# Fitting a minibinder to Anopheles peptidyl-tRNA hydrolase

This site on Anopheles peptidyl-tRNA hydrolase poses a mixed chemical problem. A helix rich in greasy side chains lies beside surfaces dotted with charges, so a binder, here a 92-residue minibinder, faces both groups that shun water and groups that are costly to pull away from it.

Target sequence: MRAFRTLLAVLGRDDPLKMVLVVRTDLGLKKGKIASQCAHAAVMCCMRAATAGSDTHRLLDSWLAQGQPKIVLRVDGSEELHLLTQRATAAGVIAEIVRDAGRTQVASGTETVLGLGPERSEVIDTLVGNLKLL

Starting binder: NALKNFSEEELEMYSLASYLVLIFKKGRAAKIADGLSTFSPSELREFYEEAREIFRVLREKLGGSSEKEARNFVRDFRRLLGFITDYYRRNQ

Backbone model:
């Protein structure tokens, strides 16, 4: 797969990057909780990108240089989060599920937000292009 | 789901292919051709052989899937492979 990776590197050199935060709307979370869980997901994604290897670190640095673009989308439940996580992993995209500590509004360990990226916008769109904004 | 039993190598194949399929579906075949124009003859041959192998593997794993998205991906990759094949033949 060397030649395939080489072509993809050539094609992706100048691509716009973004991070996507996917919120479960079936939990009825209030605005403050949504905001804190999204922030948690973004931090988890960045920590993974900084430590996962040179290619993901390069994507992180490029995304930071582009102003850290973030998009918040919604899904109806946990099944959709798990399917997205699996598809993201298959695409080589960082995927981090935030699990609530159980202090307010939901039970401990409840999956609330999925963070995706940072990654090339075109790649992320293969995963979430059909989802609606929160 | 369709990716449940993929090995690490198969997941990488899917990841690499998904990016090119997206570019191709959005009508950006010229971008792919521009990238391929930077390849030496041996790199282009290696790319063509890899594309055929990746398609063979992903068709085997996804071609019979009950999920519409998996079947659509195989169809779209077949179209991409047709473009890659035409490009390779023209540049021999």
């Amino acid at each position: 797969m060397r030649a395939f990776r080489t072509l993809l590197a050539v094609l992706g050199r100048d691509d716009p990057l973004k991070m996507v935060l996917v919120v479960r709307t079936d939990l009825g979370l209030k605005k403050g909780k949504i905001a804190s869980q999204c922030a948690h997901a973004a931090v988890m994604c960045c920590m993974r990108a900084a430590t996962a290897g040179s290619d993901t670190h390069r994507l992180l640095d490029s995304w930071l240089a582009q102003g850290q673009p973030k998009i918040v989308l919604r899904v109806d439940g946990s099944e959709e989060l798990h399917l997205l996580t699996q598809r993201a992993t298959a695409a080589g995209v960082i995927a981090e599920i935030v699990r609530d500590a159980g202090r307010t509004q939901v039970a401990s360990g409840t999956e609330t937000v999925l963070g995706l990226g940072p990654e090339r916008s075109e790649v992320i769109d293969t995963l979430v292009g059909n989802l609606k904004l929160l | 789901n369709a990716l449940k039993n993929f090995s690490e190598e198969e997941l990488e194949m899917y990841s690499l292919a998904s990016y090119l399929v997206l570019i191709f579906k959005k009508g950006r075949a010229a971008k792919i051709a521009d990238g391929l124009s930077t390849f030496s003859p041996s790199e282009l041959r290696e790319f063509y052989e890899e594309a055929r192998e990746i398609f063979r593997v992903l068709r085997e794993k996804l071609g019979g899937s009950s999920e519409k998205e998996a079947r659509n991906f195989v169809r779209d990759f077949r179209r991409l492979l047709g473009f890659i094949t035409d490009y390779y033949r023209r540049n021999q």

All structures and outcomes here are computed from models of the interface rather than measured. Each design makes one swap in the working design, the best binder so far, and is compared with it.

## 1. L22F

L22F appears to have no effect on predicted binding. On the binder's first helix, leucine only grazes target E122 and T126, while phenylalanine rests against both. Extra hydrocarbon probably offers little to such polar neighbors, and leucine stays.

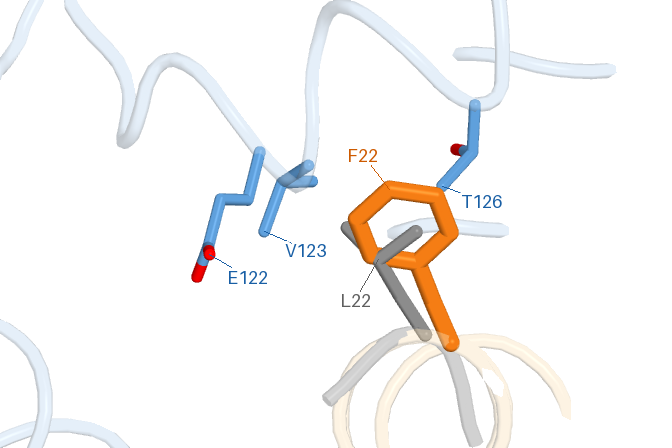
L22F beside target E122, V123 and T126, with the old side chain gray, the new one orange and target residues blue. These views use one predicted model apiece and draw its polar contacts as dashes; only those that persist from model to model count as bonds in the text.

## 2. I32P

With I32P, binding is expected to fall sharply. The isoleucine, in the second helix, only brushes target L7 and L11, yet the variant cannot be placed reliably on the target. Proline lacks a backbone amide hydrogen and likely disrupts the helix, and the swap is dropped.

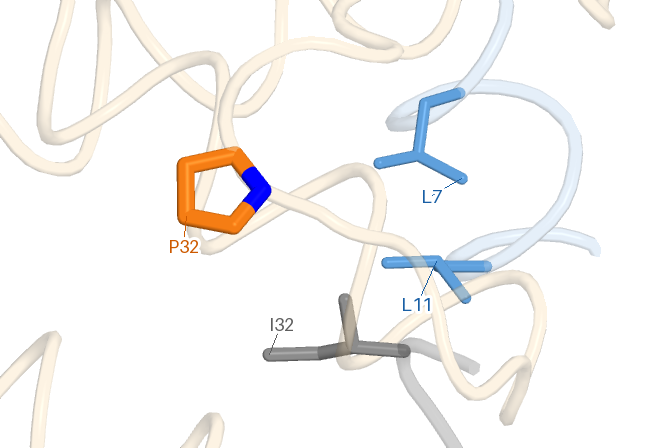
I32P laid onto the earlier pose, near target L7 and L11.

## 3. G35I

G35I produces predicted binding equivalent to the working design's. Isoleucine reaches from the second helix to target L7, V10 and L11, which glycine hardly meets. The added nonpolar contact brings no clear benefit, so glycine remains.

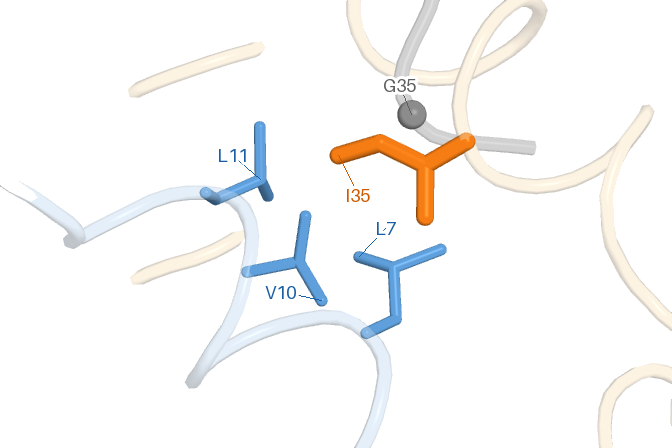
G35I with target L7, V10 and L11.

## 4. L16E

According to the model, L16E leaves binding unaffected. The first-helix leucine lies against target M1, F4, R5 and L8. Glutamate keeps the last three and forms a salt bridge with R5 as the pose shifts. That bridge may offset lost contact with M1, but the swap is not kept.

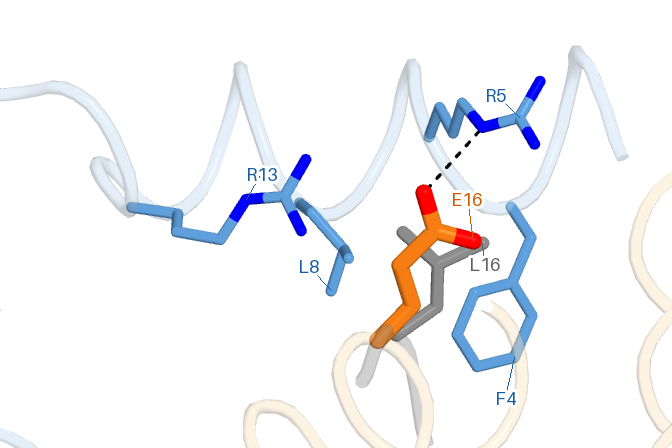
L16E with target F4, R5, L8 and R13, the old binder laid onto the new pose.

## 5. E50P

E50P appears to impair predicted binding and is dropped. From the third helix, glutamate hydrogen-bonds to the backbone of target R2, A3 and F4, a natural fit for an acid at the start of a target helix. Proline cannot make these bonds and may bend its own helix, though the variant's placement is too uncertain to tell.

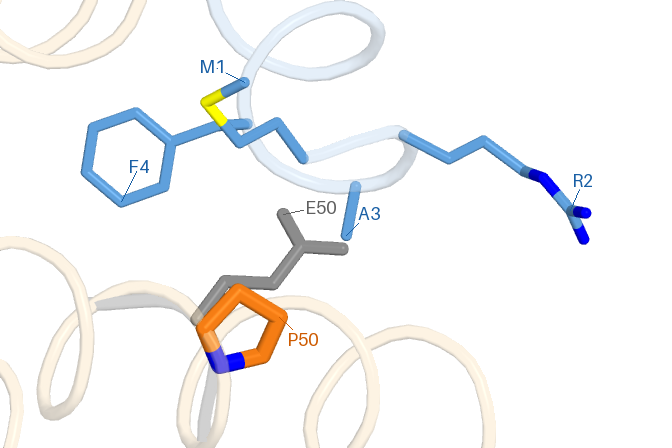
E50P laid onto the earlier pose, near target M1, R2, A3 and F4.

## 6. A17I

With A17I, binding is expected to stay level. The larger first-helix side chain settles against target F4, which alanine only skims, but binder L16 loses its own contact with that ring. This looks like an even trade, and alanine stays.

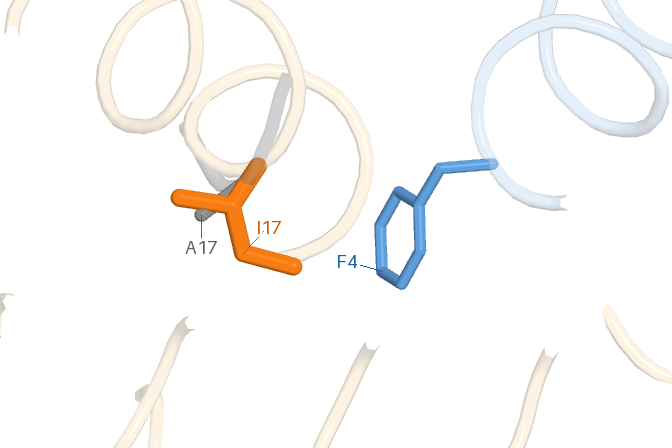
A17I near target F4, the old binder laid onto the new pose.

## 7. A17G

Compared with the working design, A17G gives equivalent modelled binding. Glycine, like alanine, scarcely reaches target F4, suggesting that the methyl group adds little to the interface. The working design is unchanged.

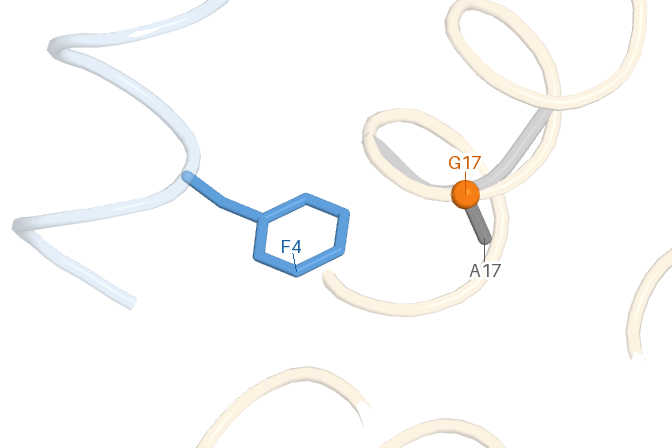
A17G near target F4, the old binder laid onto the new pose.

## 8. I54M

In the model, I54M leaves binding about the same. Both side chains reach from the third helix to cover target M1 and F4, so this greasy patch seems to accept either shape. Isoleucine is retained.

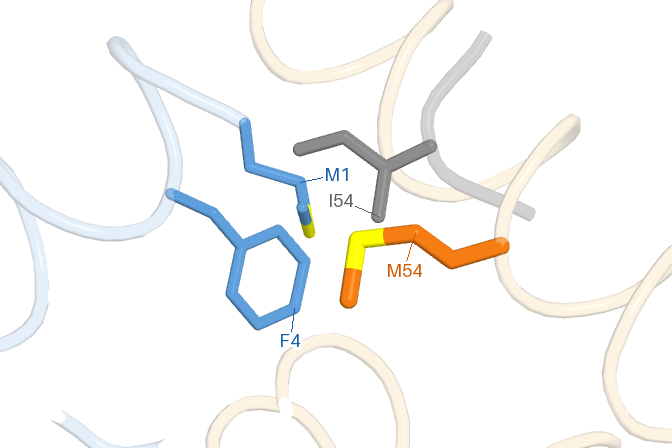
I54M with target M1 and F4.

## 9. E46M

E46M appears to make no difference to predicted binding and is not adopted. Either residue on the third helix leans on target A3, whose methyl group has no obvious use for a charge. A new contact between binder S18 and target T126 brings no evident gain.

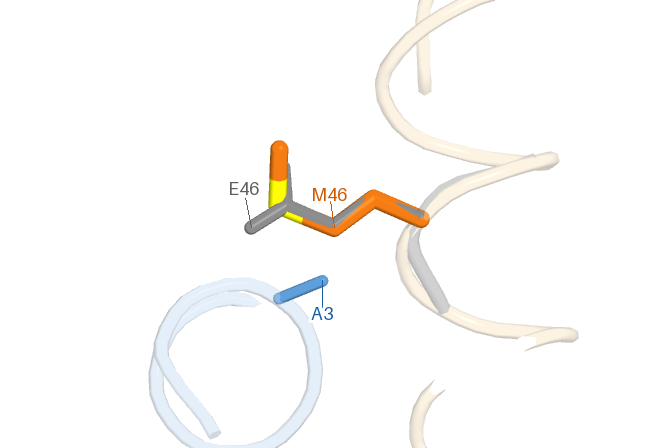
E46M near target A3, the old binder laid onto the new pose.

## 10. R28G

With R28G, binding is expected to hold steady. The second helix loses two salt bridges, from R28 to target E122 and from binder K31 to target D15. Perhaps competition from water makes these pairs worth little. The starting binder remains the working design.

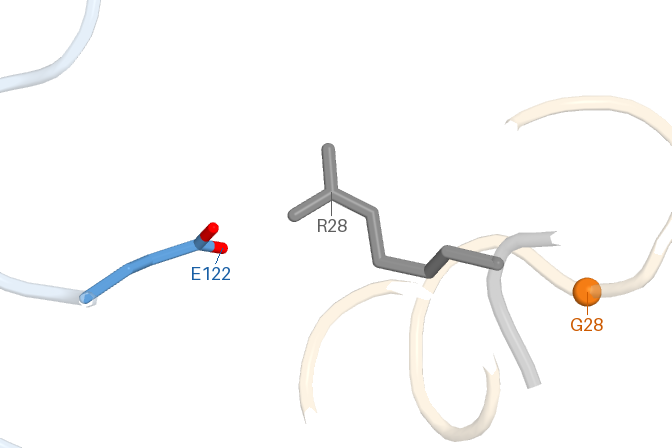
R28G with target E122.

## 11. E8Q

E8Q produces tighter predicted binding and joins the working design. Glutamate, early in the first helix, has no lasting target contact, and glutamine sits just within reach of target A90. Elsewhere, binder S18 meets target T126 and binder I23 meets target L11.

Both contacts also arise in neutral designs, so they do not explain the gain. One possibility is that an uncharged amide is easier to hold near the target than an acid.

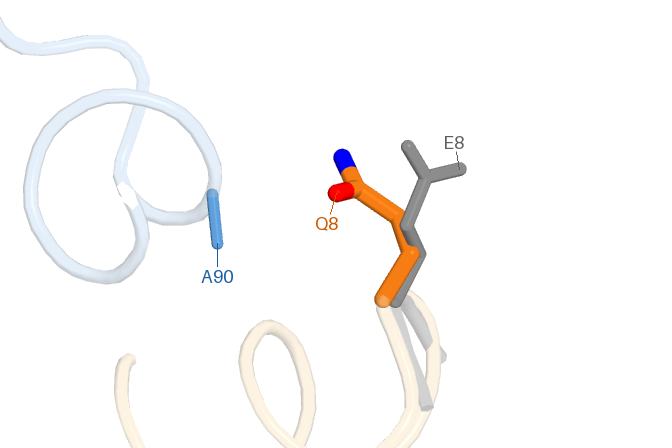
E8Q near target A90, the old binder laid onto the new pose.

## 12. L22R

According to the model, L22R greatly increases binding. Leucine merely rests against target E122. Arginine forms salt bridges with target E122 and D125 and lies along D125 and T126, while binder R28 gives up its bridge to E122.

Since phenylalanine made no difference here, a positive charge reaching two acids is a likelier explanation than size. The working design now carries E8Q+L22R.

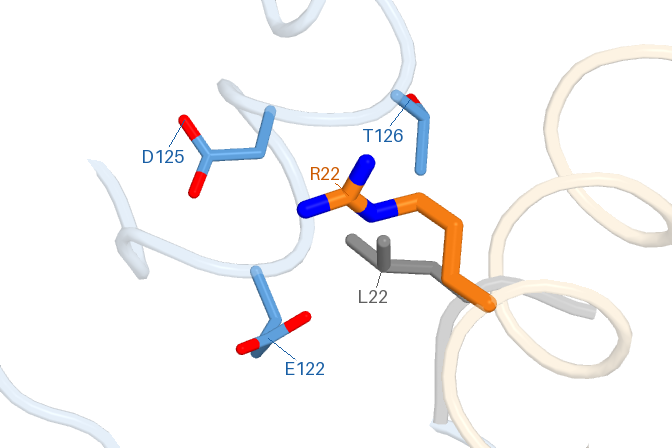
L22R with target E122, D125 and T126.

## 13. K4A

K4A appears to impair predicted binding severely. Lysine, in the loop before the first helix, forms a salt bridge with target E79, whereas alanine makes no stable contact. This charge pair may anchor the end of the binder, and lysine stays.

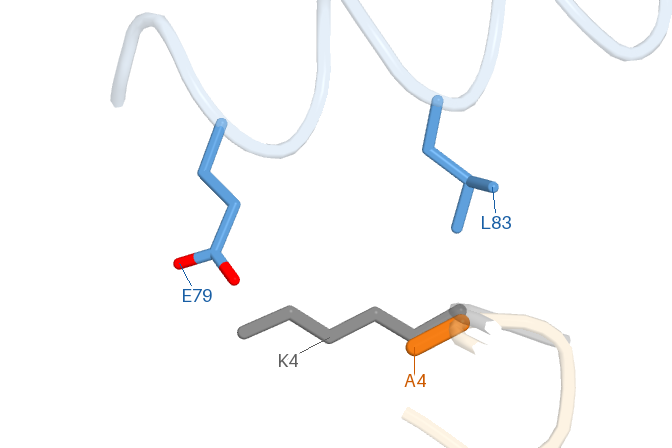
K4A with target E79 and L83.

## 14. Y19Q

With Y19Q, binding is expected to drop steeply. The first-helix tyrosine nestles among target L8, L11, E122, V123 and T126, hydrogen-bonding to target D15 and the backbone of G12. Glutamine keeps only L8, V123 and T126 and makes neither bond. It probably fills the space between the target's helices less well, and it is rejected.

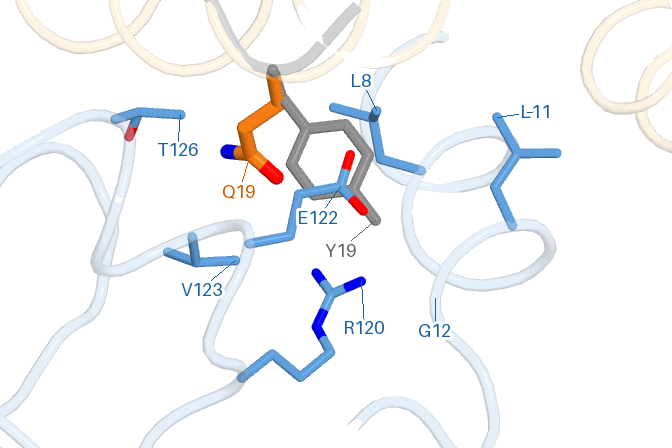
Y19Q among target L8, L11, G12, R120, E122, V123 and T126.

## 15. R22I

R22I produces much looser predicted binding than the working design. Isoleucine still touches target D125 and T126, but both salt bridges vanish, and the return of binder R28's bridge to target E122 does not compensate. This again points to charge at position 22, so arginine stays.

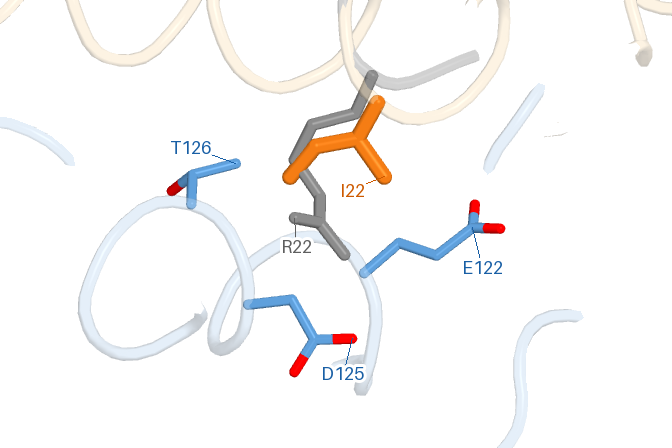
R22I with target E122, D125 and T126.

## 16. S7T

In the model, S7T leaves binding unaffected. Neither side chain at this binder loop position engages the target consistently, so the extra methyl group has little to act on. Serine remains.

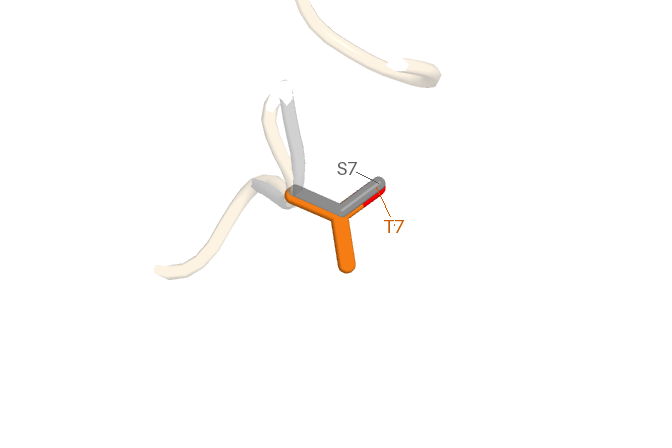
S7T, with no target residue close enough to be drawn.

## 17. Y19W

Y19W appears to have no effect on predicted binding, and tyrosine is kept. Tryptophan sits against target L8, R120 and V123 without either of tyrosine's hydrogen bonds. As with Y19Q, binder E50 and A51 also lose contact with target F4. Because tryptophan tolerates these shared losses, the missing aromatic ring is the likelier reason glutamine fares poorly.

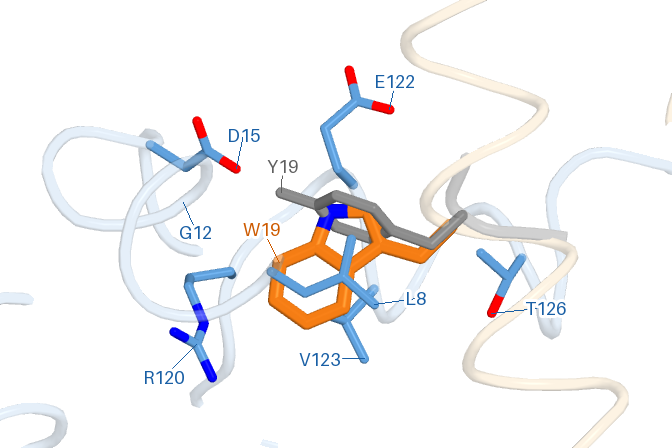
Y19W among target L8, G12, D15, R120, E122, V123 and T126.

## The final design

The best design is E8Q+L22R, predicted to bind far better than the start, with a confidently modelled interface.

Final binder: NALKNFSQEELEMYSLASYLVRIFKKGRAAKIADGLSTFSPSELREFYEEAREIFRVLREKLGGSSEKEARNFVRDFRRLLGFITDYYRRNQ

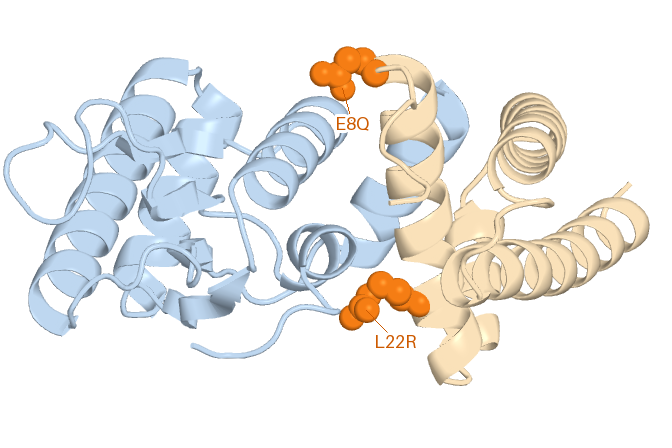
The final complex, with the target pale blue, the binder pale orange and the side chains changed by E8Q+L22R as orange spheres.

## What this target wants from a binder

The predictions favor well-placed positive charges: arginine at binder position 22 facing target E122 and D125, and lysine at 4 facing target E79. Location seems crucial, since binder R28's salt bridge is dispensable. They also favor a large aromatic at 19, either tyrosine or tryptophan, and glutamine over glutamate at 8.

Binder L16, L20, L36, F39, F47 and I54 cover the target's greasy first helix, while binder E50 caps its exposed backbone. Larger or different hydrophobic side chains at 17, 35, 46 and 54 bring no predicted gain. The models argue against removing the charge at 4 or 22, giving up the ring at 19, or putting proline at helical positions 32 and 50.